Designing a minibinder against ribosomal protein L17

The target is ribosomal protein L17 from Chlorophyta.

Target sequence: MLRTMVTQLLEHERIQTTLPKAKELRKVADRVVTYAKKGNKTGAVLAGAVVRTERELHKLMTVMAERYKQRQGGYTRVVQLGRRQHDAAPMAYIEYVDRPGELRPAQPPQESHMQRAAQAALRQRQRQLLQEYKQQQASRPAASSSSGQ

Starting binder sequence: GPPPEFFVFIEEAVRDEDYILLRLAVLSENAPPGNYPMTIFHDGMIFDRRFDDDGEATVDDIAVPSDDPLRIEFADADGRPLNSRVVDISNV

All the structures and binding outcomes below are computed predictions, and none has been measured.

1. The first variant, E11W+V14I+D48E, ranks worse than the starting design, which remains the parent. In the parent, binder E11 and D48 form salt bridges with target R123 and R83 respectively, and binder V14 rests against target P105 and A106. The variant cannot be placed reliably on the target, so its contacts are unknown. Trading an acid for a bulky tryptophan is a plausible cost, but the three swaps cannot be judged separately.

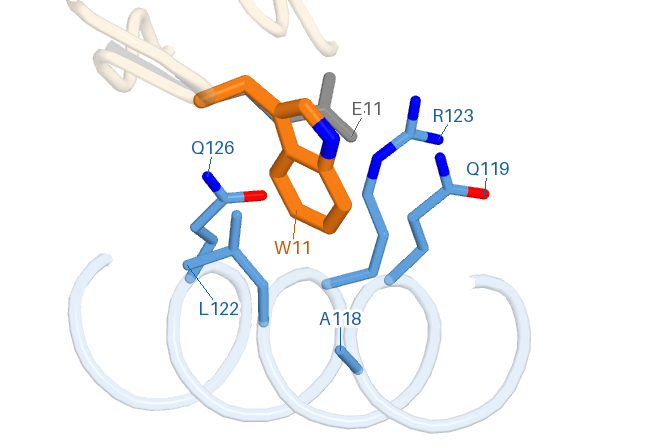
E11W overlaid on the parent's pose near target Q119, L122, R123 and Q126, with the old side chain gray, the new one orange and target residues blue. Only one of the repeated predictions is pictured each time, with dashes for its possible hydrogen bonds; only those that persist from model to model count as bonds in the text.

2. With E17L, predicted affinity is lower. Binder E17 sits in a loop and pairs with target R99, whereas the leucine variant has no dependable pose. Leucine cannot offset an arginine's charge, which may make it a poor fit beside this polar patch.

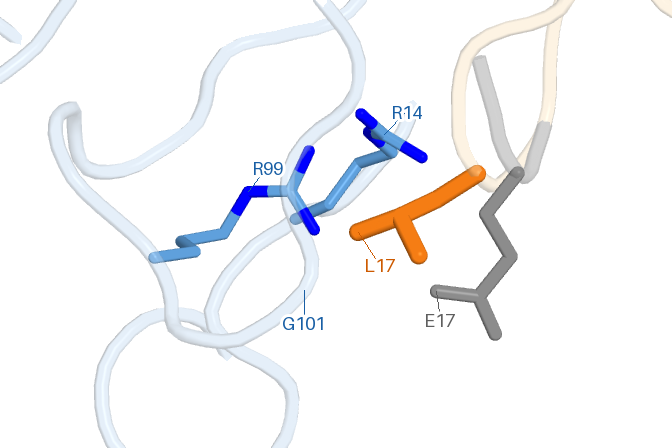
E17L overlaid on the parent's pose, with target R14, R99 and G101.

3. P65R ranks far better and becomes the parent. The binder's loop proline only grazes target Y93, while the arginine lies against target L81. Elsewhere, binder Y19 gains a hydrogen bond to target R104, and binder E17 loses its salt bridge with target R99. Arginine has a long hydrocarbon stem that can cover a leucine, so the benefit may come from added packing, together with a small adjustment of the interface around it.

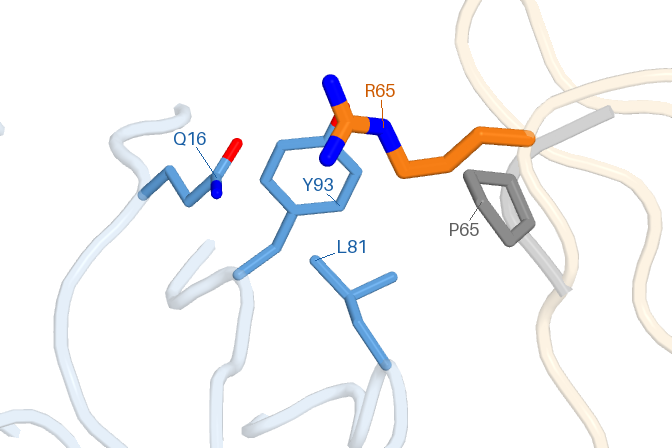
P65R with target Q16, L81 and Y93.

4. E5P+D48N+A57V ranks worse. Binder position 5, which has no lasting contact in this parent, now touches target Y133. However, binder 48 goes from a salt bridge with target R83 to a marginal contact, and binder 57 loses its faint touch on target R123. The pose shifts, and packing is lost between binder I46 and target R83 and between binder E56 and target R123. Either the missing charge or a proline in a strand could contribute.

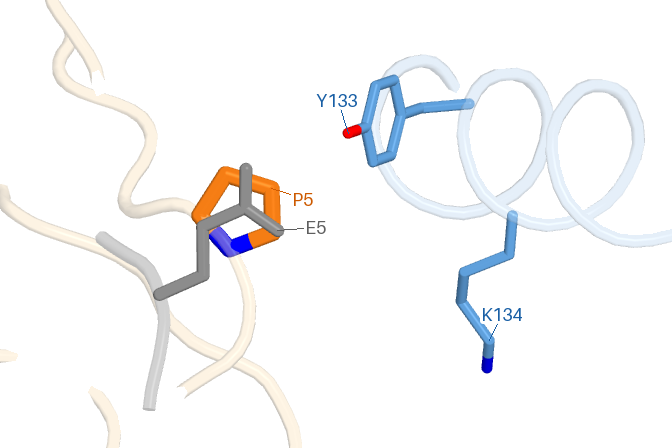
E5P with target Y133 and K134.

5. For Y19F, predicted affinity is far lower. Both rings at this binder loop position nestle against target R14, V79 and Y93, but only tyrosine hydrogen-bonds to target E95 and R104. Binder D16 also loses its salt bridge with target R99, and binder R65 leaves target L81. Since the swap removes just a hydroxyl, that group's hydrogen bonds probably help anchor the loop.

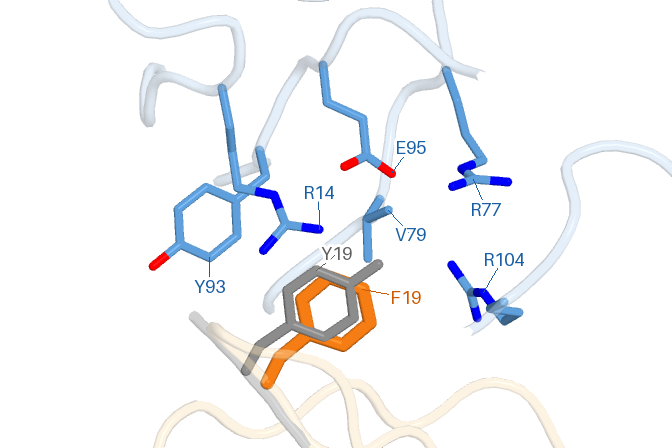
Y19F among target R14, V79, Y93, E95 and R104.

6. The single swap D48L ranks worse. The aspartate, on the binder's fourth strand, forms a salt bridge with target R83. Leucine hardly reaches that arginine, and neighbouring binder I46 stops packing against it too. The same losses accompany asparagine in variant 4, suggesting that the acid holds the arginine where the rest of the strand can use it.

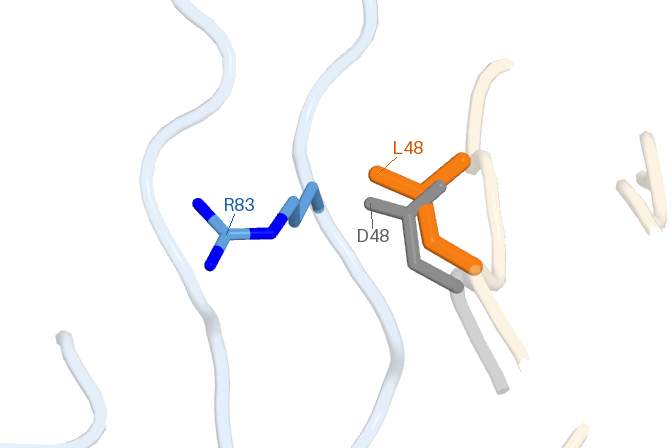
D48L beside target R83.

7. F47Q gives higher predicted affinity and is carried forward with P65R. On the binder's fourth strand, glutamine lies against target L81 and G82, as phenylalanine does. Farther away, binder F9 gains packing with target L122 and R123, while binder L27 and E56 lose theirs with target L130 and R123 respectively. An aromatic ring seems unnecessary here, but these mixed changes do not clearly explain the gain.

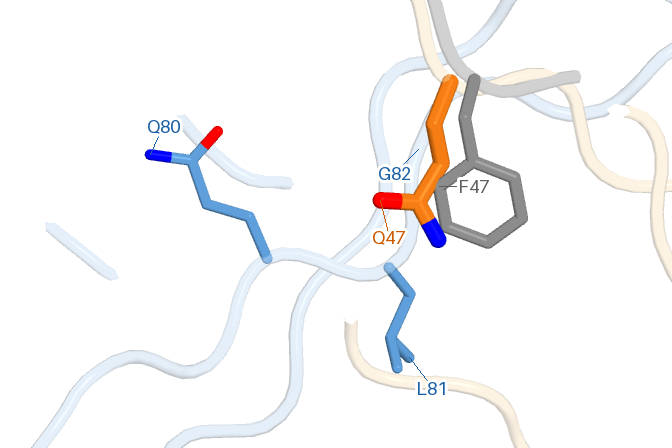
F47Q with target Q80, L81 and G82.

8. E11A+D18N+Y19E ranks far worse, and no trustworthy pose emerges. In the parent, binder E11 and D18 form salt bridges with target R123 and R14 respectively, and binder Y19 supplies ring packing and hydrogen bonds. The swaps remove both charges and the ring, and would put an acid near target E95. Any of these could hurt, and their shares are unknown.

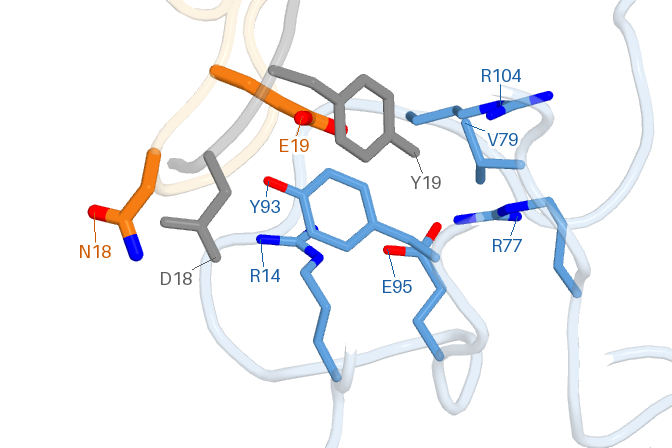
Y19E and D18N overlaid on the parent's pose, with target R14, V79, Y93, E95 and R104.

9. Predicted affinity is far lower for E17T+M45Q+I46Q, whose placement on the target is uncertain. In the parent, binder E17 merely brushes target R14. Binder M45, by contrast, spreads across target L81 through R84 and M91, while binder I46 lies against target R83 and Q85 and shares a backbone hydrogen bond with R83. Making these two hydrophobic strand residues polar is the likelier cause, although neither swap is tested alone.

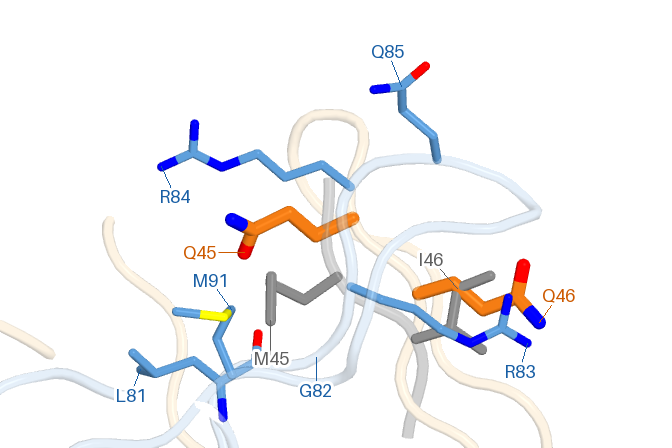
M45Q and I46Q with target L81 through Q85 and M91.

10. E29Q ranks worse. On the binder's second strand, glutamate hydrogen-bonds to target Q131 and forms a salt bridge with target K134. Glutamine still touches the lysine and hydrogen-bonds to it, but the charge pair and the bond to Q131 are gone. The two side chains are nearly the same size, which points to charge as the useful property.

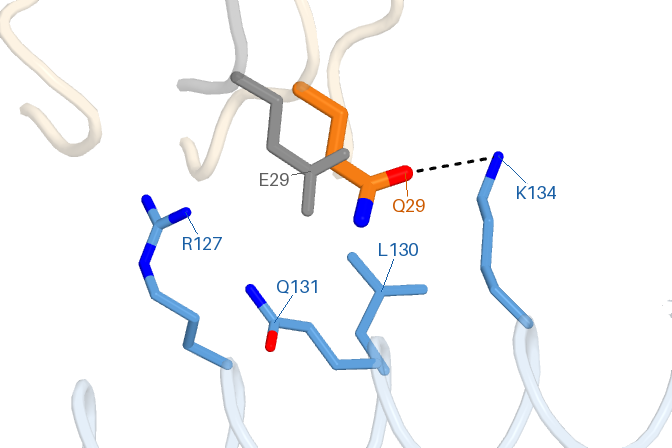
E29Q with target R127, L130, Q131 and K134.

11. The combination E5Y+L21D+L27W ranks far worse. Binder position 5 exchanges a salt bridge with target K134 for packing against target Y133, and binder 21 loses its contact with target R104. At binder 27, leucine lies along target R123, Q126 and R127, whereas tryptophan meets Q126 and L130 and hydrogen-bonds to Q126. Binder F9, E11 and V14 also lose some packing. The new aromatic contacts apparently cannot make up for these scattered losses.

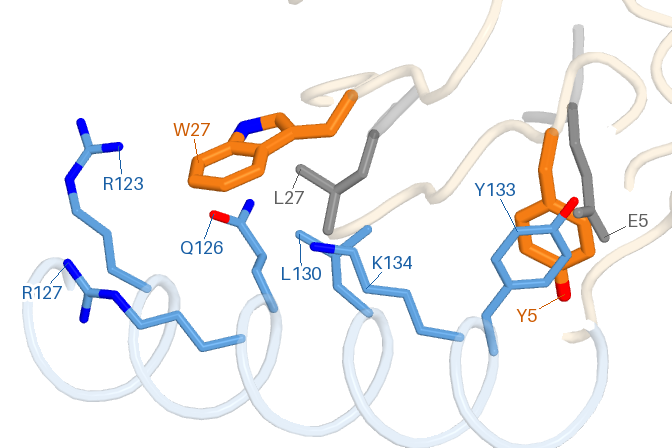
L27W and E5Y with target R123, Q126, R127, L130, Y133 and K134.

12. A63Q lowers predicted affinity. The alanine, on the binder's fifth strand, only skims target V79, Q80 and L81, while glutamine reaches out to hydrogen-bond with target Y93 and R104. Some packing is gained elsewhere, but binder F9 loses target L122 and R123, and binder D16 loses its salt bridge with target R99. Making room for the longer side chain may cost more than its new bonds return.

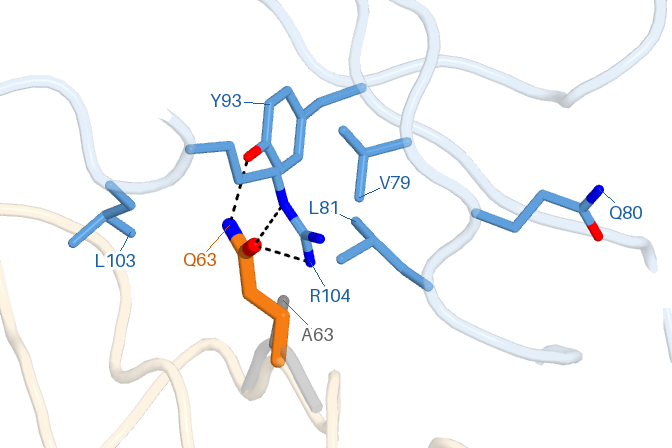
A63Q with target V79, Q80, L81, Y93 and R104.

13. With Y19H, the design ranks far worse. Histidine hydrogen-bonds to target R14 and stays against target Y93, but lacks tyrosine's contact with target V79 and its bonds to target E95 and R104. A new salt bridge from binder E12 to target R104 does not rescue it. Together with Y19F, this suggests that the site needs both a large ring and a hydroxyl at its tip.

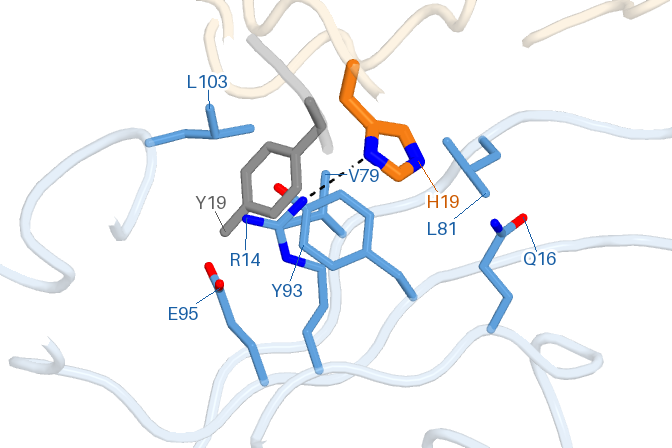
Y19H among target R14, V79, Y93 and E95.

14. R15H+D16N+G44V has lower predicted affinity. Binder 15 remains at the fringe of target L103, and binder 44 keeps its backbone hydrogen bond with target Q85. The clearest change is at binder 16, which trades salt bridges with target R14 and R99 for packing against L103. That loss may outweigh any relief from nearby target acids E95 and E102, though the swap is not isolated. Binder Y19 also loses its bond to target R104.

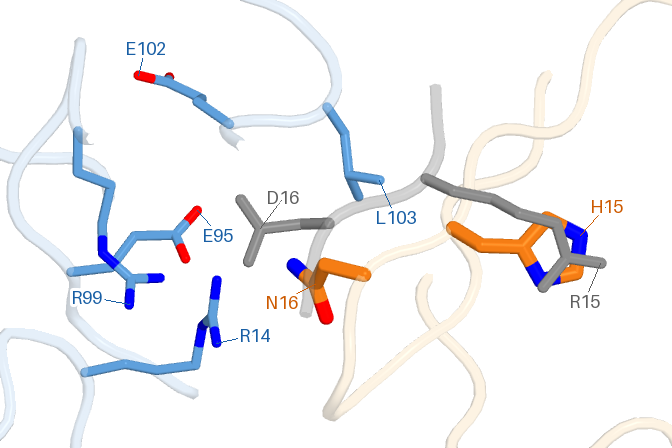
D16N and R15H with target R14, E95, R99, E102 and L103.

15. E11D+V14I+D52R ranks better, and all three swaps join the parent. The shorter acid at binder 11 keeps the salt bridge with target R123, adding hydrogen bonds to target Q119 and Q126 and packing against target L122. Binder I14 touches target L103 and R104 as valine does, and binder 52 makes no persistent contact in either form. Elsewhere, binder E56 gains a salt bridge with target R127, while binder R23 loses one with target E111. The contacts suggest D11 as the main contributor, but no variant separates it from its companions.

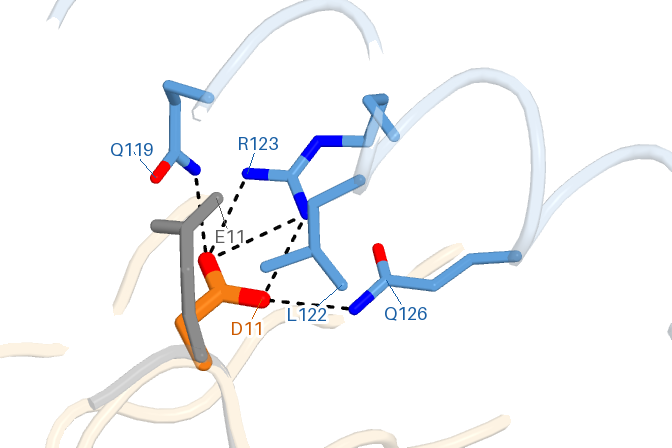
E11D with target Q119, L122, R123 and Q126.

16. L27I leaves predicted affinity about the same, so the parent is kept. Isoleucine on the binder's second strand retains contact with target Q126 and R127 but not L130, while the backbone of binder G55 gains a hydrogen bond to target R127. These small changes may offset each other.

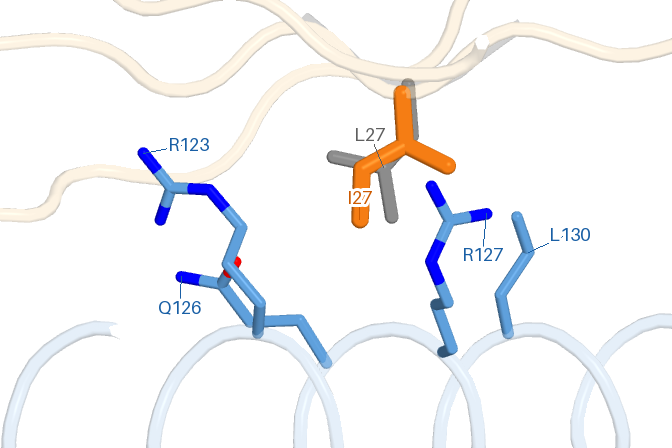
L27I with target R123, Q126, R127 and L130.

The best design overall is variant 15, which carries E11D+V14I+F47Q+D52R+P65R. It ranks far better than the start, and its interface is predicted with confidence.

Final binder sequence: GPPPEFFVFIDEAIRDEDYILLRLAVLSENAPPGNYPMTIFHDGMIQDRRFRDDGEATVDDIAVRSDDPLRIEFADADGRPLNSRVVDISNV

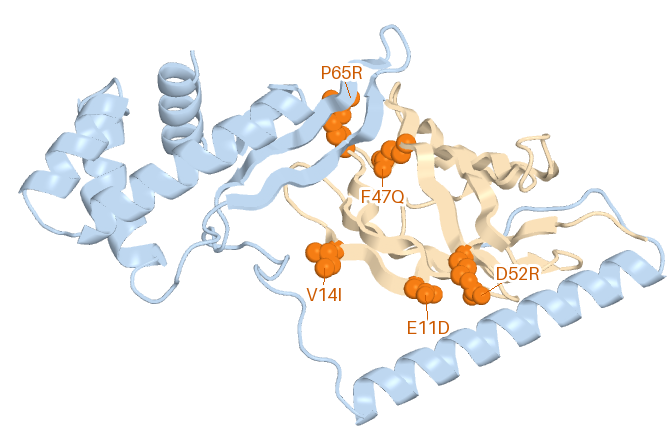
The final complex, with the target pale blue, the binder pale orange and the side chains that differ from the start as orange spheres.

The predictions favor a binder that meets this basic target with well-placed acids around a few packing residues. The clearest preference is for tyrosine at binder 19, with its ring against target R14, V79 and Y93 and its hydroxyl bonded to target E95 and R104. In the same loop, aspartates at binder 16 and 18 engage target R14, and the former also R99, although the evidence for both comes from combined swaps.

Along target L81 through Q85, the favored binder makes backbone hydrogen bonds, keeps hydrophobic M45 and I46, and offers D48 to target R83. Glutamine is preferred over phenylalanine at binder 47, and in the final design it hydrogen-bonds to the backbone of target L81. Arginine at binder 65, lying against target L81 and Y93, brings the largest predicted gain.

On the target helix from Q119 to K134, the predictions favor acids at binder 11 and 29, facing target R123 and K134, with binder E5 and E56 adding further salt bridges. Binder F7 and F9 supply packing there, as does position 27, where leucine and isoleucine serve about equally. The changes to avoid are replacing binder Y19, neutralizing the acids paired with target arginines and lysine, lengthening binder A63 to glutamine and, probably, making binder 45 and 46 polar.